# A minibinder against a bacterial stress-response A/B barrel protein

The target, a bacterial stress-response A/B barrel domain-containing protein: MITHVVMMKFKPEVCDNDIDELEALLDGLPDKIDEIQSYDFGRDLVGSDRSYNFALVSVFANRDTLKHYQEHPAHQVVVKKLGGMCEHIAVVDYRNAPYRQQDENEPDPLKRNDLFRRP

The starting design, an 87-residue helical minibinder: SNHEEEAFRLYRGLLDFAKMQRDKQRMARRAGRDVDPEISRMTDELIPLLERYIRLAEEGRGEEAARLYEEIDRKATELLLKIFPDI

Computed backbone of the complex, before any changes:
Amino acid sequence: MITHVVMMKFKPEVCDNDIDELEALLDGLPDKIDEIQSYDFGRDLVGSDRSYNFALVSVFANRDTLKHYQEHPAHQVVVKKLGGMCEHIAVVDYRNAPYRQQDENEPDPLKRNDLFRRP
Amino acid sequence: SNHEEEAFRLYRGLLDFAKMQRDKQRMARRAGRDVDPEISRMTDELIPLLERYIRLAEEGRGEEAARLYEEIDRKATELLLKIFPDI
């Protein structure tokens, strides 16, 4: 599984209403795009000099389903909105194991070949 | 209206975005780096449309400005998908 993280730094002139519109668009995507397994987003609470303004954390089965999401027409509407709003966008895509736990004890030998075992 | 104000903010932001992309291509060319002629074409087509929209909207010619929405939307989407295939 892949976690797709997008961090957004808005232009100074972006107002709360612009962000409300973005949130409404994002809220609608899970119902339109079946590939989305998890979809969580929100505004920054801290506002430090290092802070971006907004983040999206999403989960997809694999690279092909992530690509399908990125190509979906409903997502293209979001990309257009972000293109007008953002000063900077940063992206990280990383592998996650949805059943992964902190199992620092010796794991079951049969689970060593399991996709979800701990090293 | 509220929708007209939303469109104006969006298209002004897209104009700034398109100009930044055009300027990046010009800087890459001067530095001898890879240049994408499709981005140059897309920005050359999109920027005049956005500038015309803004001029019409500022002159209070909302119906004439609104006639540009479909073409602007199509060309802006093309550019954004080229620049942001990974978000």
């Amino acid at each position: 599984m892949i976690t797709h993280v997008v961090m957004m730094k808005f232009k100074p002139e972006v107002c709360d209403n612009d962000i409300d519109e973005l949130e409404a668009l994002l809220d609608g995507l899970p119902d339109k795009i079946d590939e989305i397994q998890s979809y969580d987003f929100g505004r920054d609470l801290v506002g430090s000099d290092r802070s971006y303004n907004f983040a999206l954390v999403s989960v997809f089965a694999n690279r092909d389903t992530l690509k399908h999401y990125q190509e979906h027409p409903a997502h293209q509407v979001v990309v257009k909105k972000l293109g007008g709003m953002c000063e900077h966008i940063a992206v990280v895509d990383y592998r996650n194991a949805p059943y992964r736990q902190q199992d620092e004890n010796e794991p079951d030998p049969l689970k060593r070949n399991d996709l979800f075992r701990r090293p | 209206s509220n929708h007209e104000e939303e469109a104006f903010r969006l298209y002004r932001g897209l104009l700034d975005f398109a100009k930044m992309q055009r300027d990046k291509q010009r800087m890459a060319r001067r530095a001898g780096r890879d240049v994408d002629p499709e981005i140059s074409r897309m920005t050359d087509e999109l920027i005049p449309l956005l500038e015309r929209y803004i001029r019409l909207a500022e002159e209070g010619r909302g119906e004439e400005a609104a006639r540009l929405y479909e073409e602007i939307d199509r060309k802006a989407t093309e550019l954004l998908l080229k620049i942001f295939p990974d978000i």

The site centred on the target's helical stretch from Gln70 to Gly84. On one side lay the strand residues His4, Val6, Ile89 and Val91, and on the other Lys11, Asn17, Asp18 and Glu21. The binder approached with helix 1, helix 3 and its C-terminal loop.

All structures and effects on binding described here were predicted by computation, and none was measured. Each step was made on the running best and compared with it.

## The C-terminal loop and helix 3

Step 1 was Phe84Met, in the binder's loop, where the ring had rested on the target's Val79 and Ile89. The modelled interface was essentially unchanged, and the starting design remained the running best. Methionine kept Ile89 but let go of Val79, so a flexible hydrophobic side chain apparently sufficed in this setting.

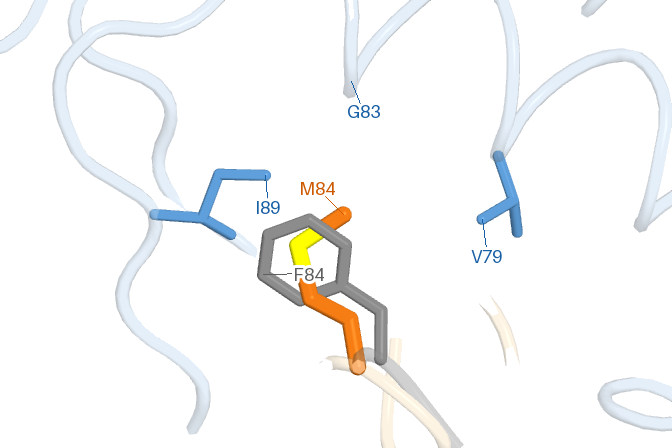
Phe84Met near the target's Val79, Gly83 and Ile89, with the old side chain gray, the new one orange and target residues blue. Each close-up shows one of several predicted models, with close polar atoms joined by dashes; the discussion ignores those that don't recur across predictions.

Step 2 combined Leu14Tyr+Leu81Asn+Asp86Ile. The binder's Leu14, in helix 1, had lain against the target's Gly83, and Leu81, in helix 3, against Gln76, while the backbone of Asp86 in the loop had hydrogen-bonded to Gln70. The modelled interface deteriorated sharply, and the set was dropped. No reliable binding pose emerged, so the damage could not be traced to any one mutation.

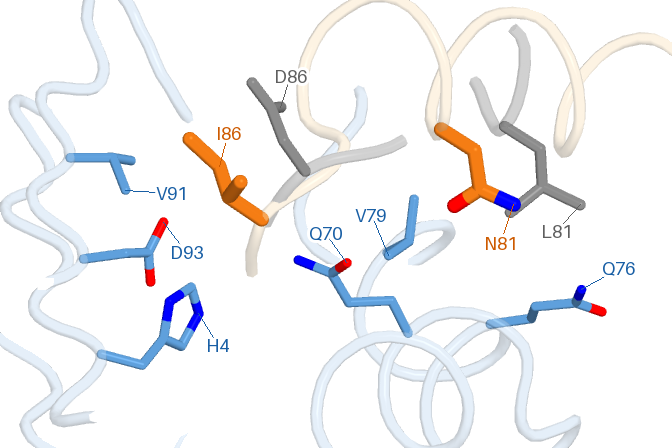
Asp86Ile and Leu81Asn, with the target's His4, Gln70, Gln76, Val79, Val91 and Asp93.

In step 3, Thr77Asp replaced a helix 3 threonine that had leaned on the target's Gln76. The modelled interface improved greatly, and this became the running best. Asp77 formed a salt bridge with the target's Lys80, which the binder's Asp73 gave up, and the binder's Leu10 settled against the target's Lys81. Position 77 was probably a better place from which to meet the charge of Lys80.

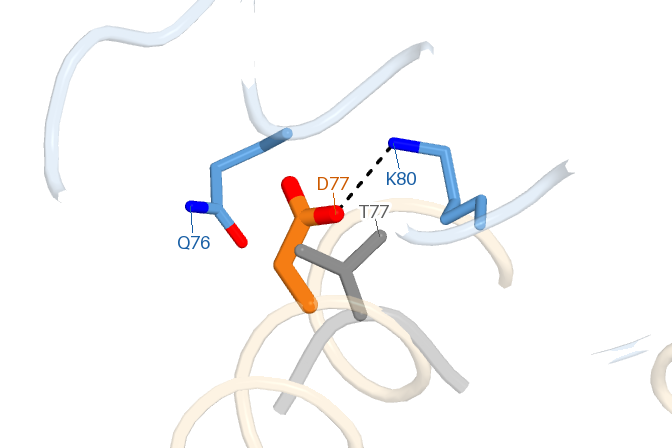
Thr77Asp beside the target's Gln76 and Lys80.

Step 4 returned to Phe84Met, now with Asp77 present and the ring still on the target's Val79 and Ile89. A large deterioration in the modelled interface followed, and phenylalanine stayed. Methionine only grazed the target's Val79, Gly83 and Ile89, while the binder's Leu10 left Lys81 and its Phe17 left Gly83. The pose with Asp77 may have depended more on firm packing here: a mutation tolerated in one background was costly in the next.

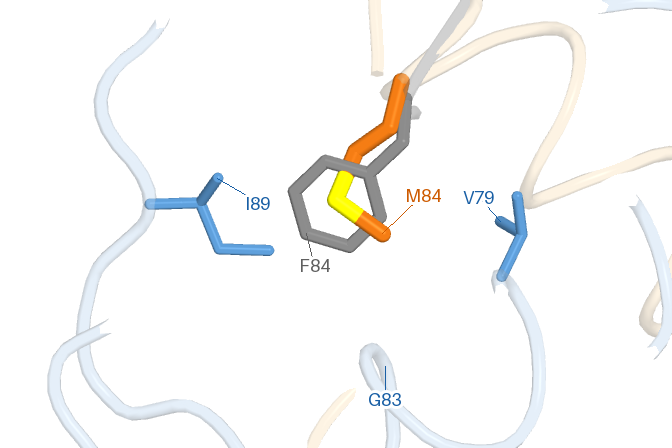
Phe84Met in the design carrying Asp77, with the target's Val79, Gly83 and Ile89.

Step 5, Ile87Met, changed the binder's C-terminal residue. Its side chain had nestled among the target's Val79, Ile89 and Val91, and its backbone had hydrogen-bonded to His4 and His75. The modelled interface deteriorated markedly, so isoleucine was retained. Methionine held on to His4, Val79 and Ile89 and reached Leu82, but lost Val91 and His75. A compact, branched side chain seemed better able to fill this hollow while keeping the backbone in place.

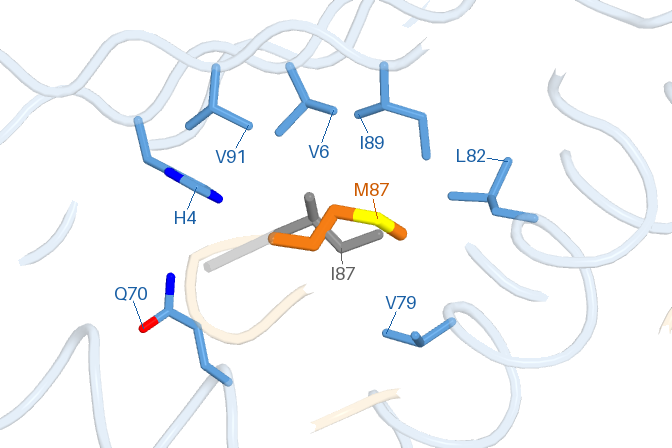
Ile87Met among the target's His4, Val6, Gln70, Val79, Leu82, Ile89 and Val91.

## Helix 1 and the charged surface

Step 6 introduced Arg9His+Asp73Glu+Leu80Ile. In helix 1, Arg9 had formed salt bridges with the target's Asp18 and Glu21, though it also sat near the positive Lys81. In helix 3, Asp73 had only brushed the target's Lys80, and Leu80 had covered Val79 and Lys80. Together the mutations made the modelled interface deteriorate steeply, and none was kept.

Glu73 gained a salt bridge to the target's Lys80 and Ile80 kept the leucine's partners, but His9 found no lasting contact. The binder's Glu6 and Leu10 also lost their packing. Losing the arginine was a plausible cause, although this step did not isolate it.

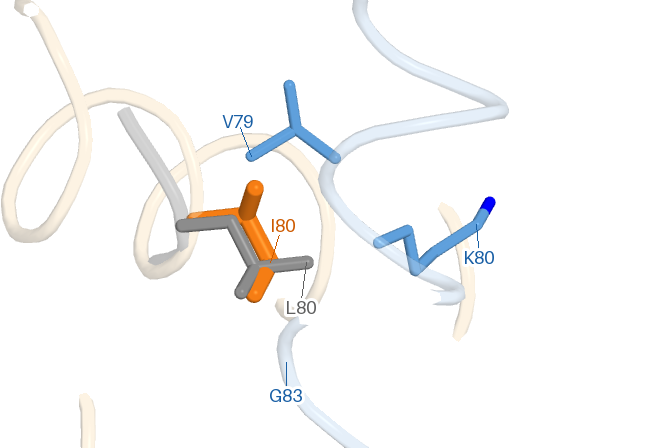
Leu80Ile against the target's Val79, Lys80 and Gly83.

Step 7 made Arg9Asn alone, replacing the binder's partner for the target's Asp18 and Glu21. The modelled interface deteriorated, and Arg9 stayed. Like histidine, asparagine made no stable contact, and the binder's Glu6 and Leu10 came away from the target's Glu21 and Lys81, respectively. Both replacements were shorter and largely or wholly uncharged, suggesting that this acidic patch called for reach and a positive charge.

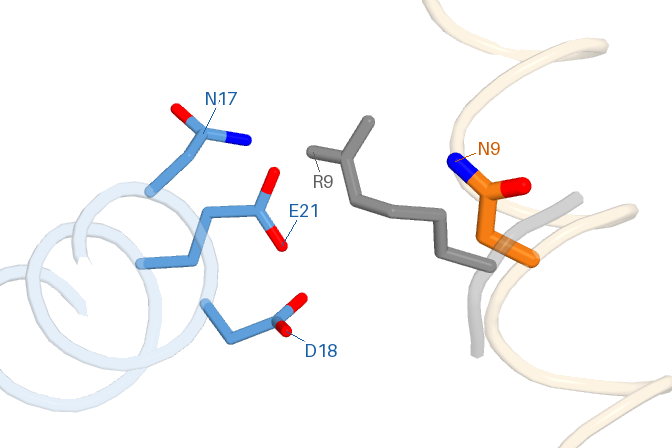
Arg9Asn facing the target's Asn17, Asp18 and Glu21.

Asp16Gly, in step 8, removed a helix 1 side chain that had scarcely reached the target's Lys11. Here the modelled interface improved, giving a new running best. Glycine was just as marginal a neighbour to Lys11, and the binder's Arg9 lost its bridge to Asp18, so the contacts did not explain the gain. Relief of repulsion was conceivable, since Asp16 had been near the target's Glu13 in the starting design.

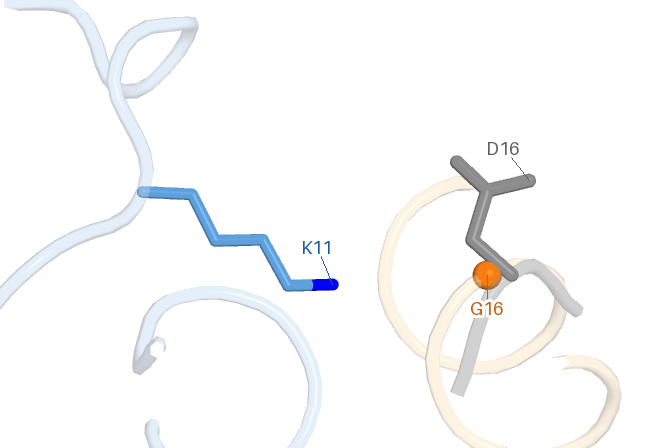
Asp16Gly near the target's Lys11.

Step 9 brought in Leu10Phe+Met20Ser+Ile54Val. Leu10, in helix 1, had lain across the target's Lys80 and Lys81, whereas Met20 in the same helix and Ile54 in helix 2 had no persistent target contact. The modelled interface improved, and all three were carried forward.

Phe10 kept both lysines and extended to the target's Val77. The binder's Asp73 regained its bridge to Lys80, and Asp77 packed against that lysine too. Ser20 and Val54 stayed clear of the target. A broad ring suits the hydrocarbon stems of lysines, making Phe10 the likeliest contributor, but the gain belonged to the set.

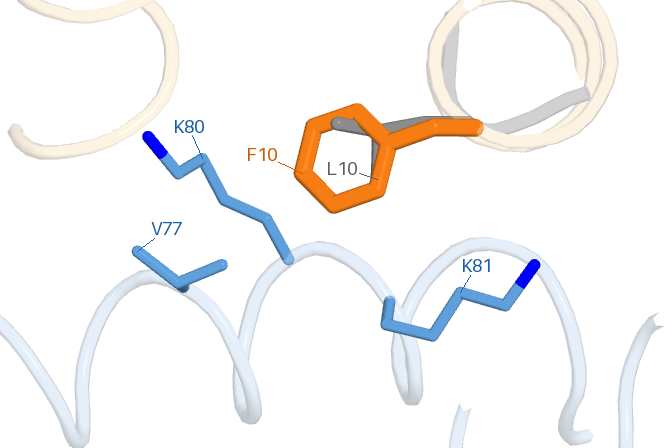
Leu10Phe over the target's Val77, Lys80 and Lys81.

In step 10, Glu6Asn altered a helix 1 glutamate that had packed against the target's Glu21 despite their shared negative charge. The modelled interface deteriorated severely, and the mutation was discarded. Asn6 instead touched and hydrogen-bonded to the target's Asp31, while the binder's Arg9 lost Asn17 and Glu21 and its Phe10 lost Val77. Helix 1 had apparently shifted, so removing a seeming repulsion cost the contacts around it.

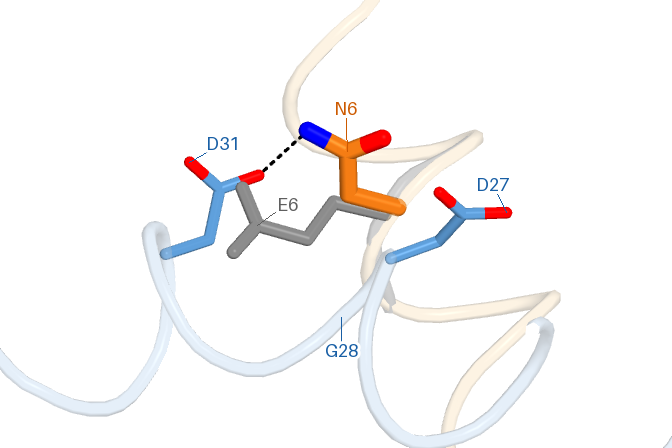
Glu6Asn near the target's Asp27, Gly28 and Asp31, with the old binder laid onto the new pose.

## Along the target's Gln76, Val79 and Lys80

Step 11 was Asp77Asn, at the helix 3 residue that had both packed against the target's Lys80 and paired with its charge. With the amide, the modelled interface deteriorated, so aspartate was kept. Asn77 hydrogen-bonded to the target's Gln76 and Lys80 and rested on Gln76. The binder's Asp73 lost its bridge to Lys80, although Arg9 recovered the one to Asp18. Since neutral threonine and asparagine both fared worse than aspartate, the negative charge itself probably mattered.

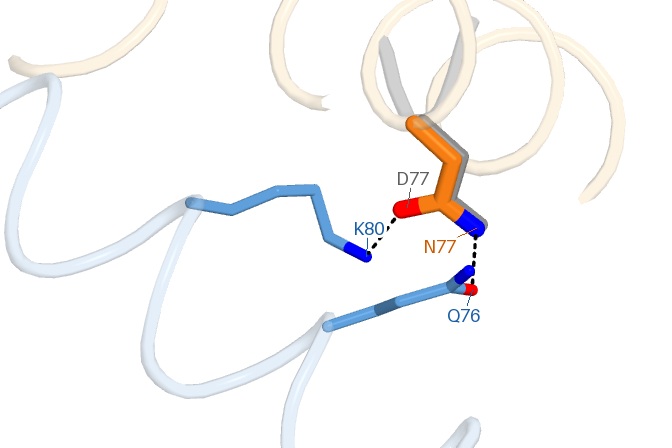
Asp77Asn beside the target's Gln76 and Lys80.

Step 12, Phe84Tyr, added a hydroxyl to the loop ring that sat on the target's Val79 and Ile89. The modelled interface held about level, and the running best did not change. Tyrosine kept only Ile89, as methionine had in step 1. Both tolerated variants thus preserved packing on Ile89, while the costly one in step 4 did not, hinting that it mattered more than Val79 to this position.

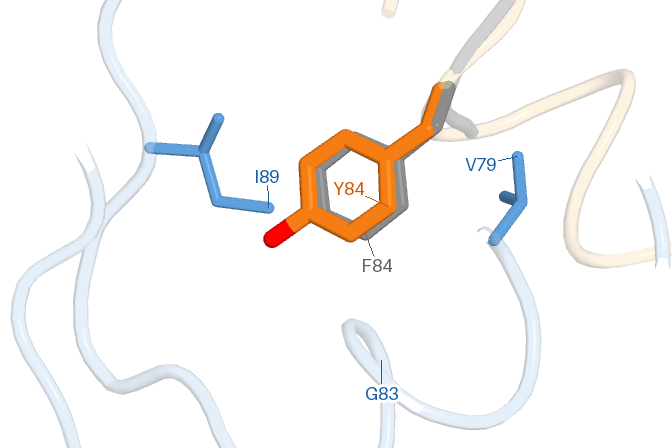
Phe84Tyr with the target's Val79, Gly83 and Ile89.

## Helix 1 against the target's Lys80 to Gly84

Step 13 made Phe10Glu, exchanging the binder ring that spanned the target's Val77, Lys80 and Lys81 for an acid. The modelled interface deteriorated heavily, and Phe10 remained. Glutamate formed no salt bridge with either lysine and hardly reached Lys80. The binder's Ala76 and Asp77 lost their packing on Lys80, and Arg9 left Asn17. Contacts gained from the binder's Arg9 to Asp18 and its Gly13 backbone to Lys11 did not compensate. From this direction, the lysines seemed to offer mainly a hydrophobic surface.

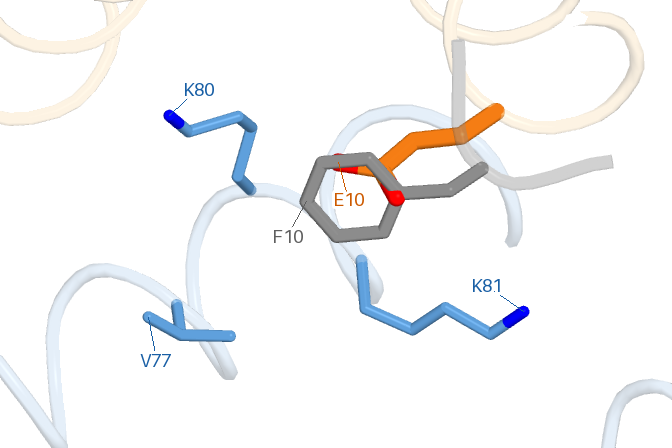
Phe10Glu next to the target's Val77, Lys80 and Lys81.

In step 14, Gly13Glu added a side chain where helix 1 had just skimmed the target's Gly84. The result was a large deterioration of the modelled interface, and glycine was retained. The new glutamate bridged to the target's Lys81 but also came near the negative Asp18. The binder's Glu6, Arg9 and Phe10 lost their packing on Glu21, Asn17 and Val77, respectively. Bulk, repulsion or both probably displaced the helix.

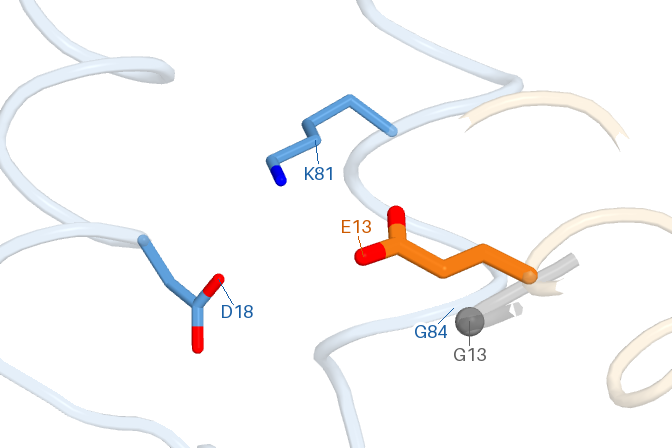
Gly13Glu among the target's Asp18, Lys81 and Gly84.

Step 15 combined Glu6Lys+Phe10Met+Phe84Leu. The binder's Glu6 had touched the target's Glu21, Phe10 had covered Val77, Lys80 and Lys81, and Phe84 had rested on Val79 and Ile89. The modelled interface deteriorated, and the set was not adopted.

Lys6 packed on Glu21 without forming a salt bridge, Met10 kept the lysines but lost Val77, and Leu84 kept the ring's partners. The binder's Ile87 gained Leu82, but its Arg9 left Asn17, and its Leu14 and Asp73 left Lys80. Helix 1 may have been seated less snugly, though no single mutation could be blamed.

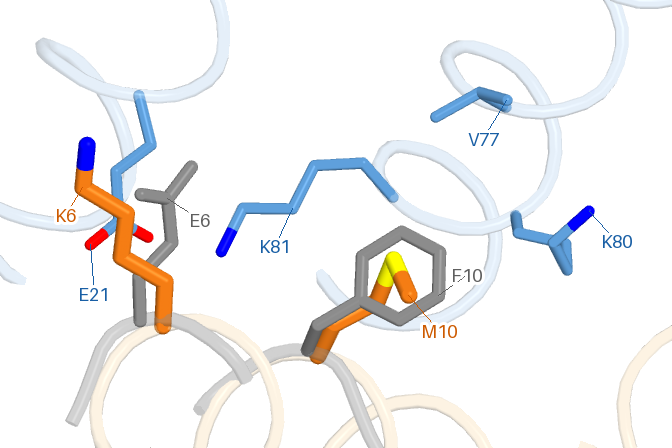
Phe10Met and Glu6Lys, with the target's Glu21, Val77, Lys80 and Lys81.

Step 16 was Phe17Tyr, at a helix 1 ring that lay against the target's Gly83. The modelled interface deteriorated drastically, and phenylalanine stayed. No dependable pose was found, leaving the cause uncertain. Glycine lets a ring come very close to the backbone, and there may have been neither room nor a partner for the hydroxyl.

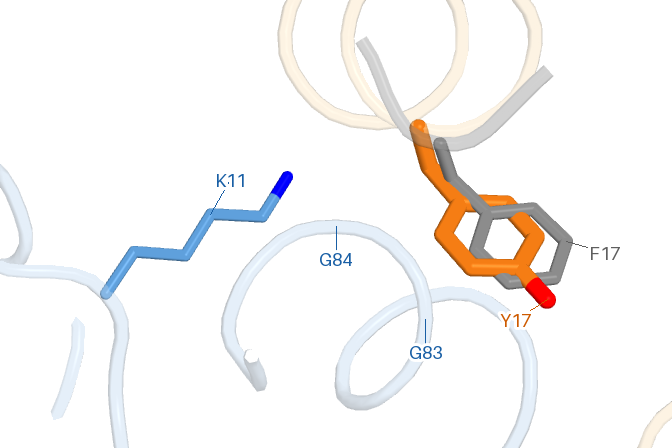
Phe17Tyr near the target's Lys11, Gly83 and Gly84.

Step 17 made Gly16Glu+Phe17Trp+Ala76Val. In helix 1, Gly16 had been at the fringe of the target's Lys11 and Phe17 had rested on Gly83, while Ala76 in helix 3 had touched Lys80. The modelled interface deteriorated sharply, and the running best stood. Again there was no trustworthy pose. All three mutations added bulk, so crowding was plausible, and Glu16 also restored the charge removed in step 8. Their effects could not be separated.

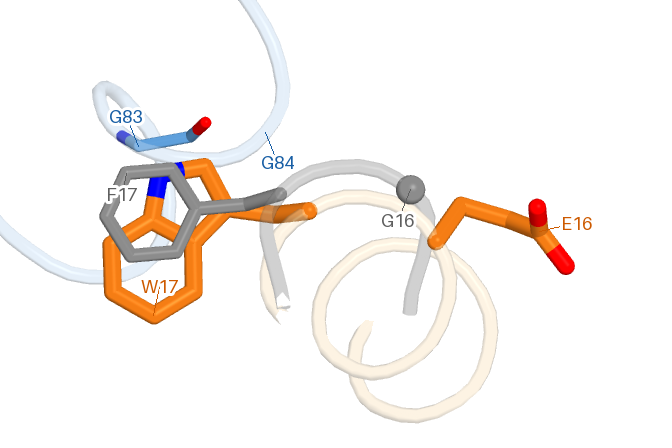
Phe17Trp and Gly16Glu, with the target's Gly83 and Gly84.

## The complex and what the predictions favor

The best design overall came from step 9 and carried Leu10Phe+Asp16Gly+Met20Ser+Ile54Val+Thr77Asp. Its modelled interface was confidently predicted and greatly improved over the start.

Its sequence: SNHEEEAFRFYRGLLGFAKSQRDKQRMARRAGRDVDPEISRMTDELIPLLERYVRLAEEGRGEEAARLYEEIDRKADELLLKIFPDI

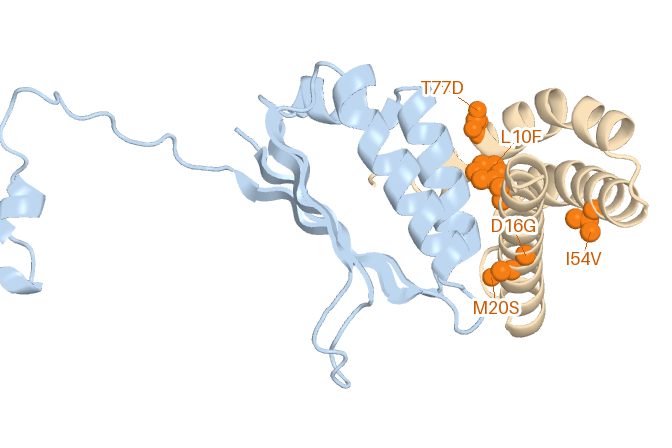
The whole final complex, with the target pale blue, the binder pale orange and the side chains that differ from the start as orange spheres.

The predictions favored a binder that surrounded the target's Lys80. The charge was met by an acid at binder position 77, supported by Asp73, while Phe10, Leu14, Ala76 and Leu80 packed around the lysine. Position 10 did best with a large hydrophobic side chain that also reached the target's Val77 and Lys81.

On one flank, the predictions favored the long, positive Arg9 facing the target's Glu21, with Glu6 left beside it. Further along helix 1, they preferred glycine at positions 13 and 16 and phenylalanine at 17. On the other flank, they favored the branched Ile87 among the target's Val79, Ile89 and Val91, with its backbone bonded to His4 and His75, and phenylalanine or tyrosine at binder position 84 against Ile89.

They argued against a neutral residue at binder position 77, a short one at 9, asparagine at 6, glutamate at 10 or 13, a larger ring at 17, and methionine at 87 or, once Asp77 was present, at 84. A new salt bridge or hydrogen bond was a poor trade in these models whenever it came with lost packing along helix 1.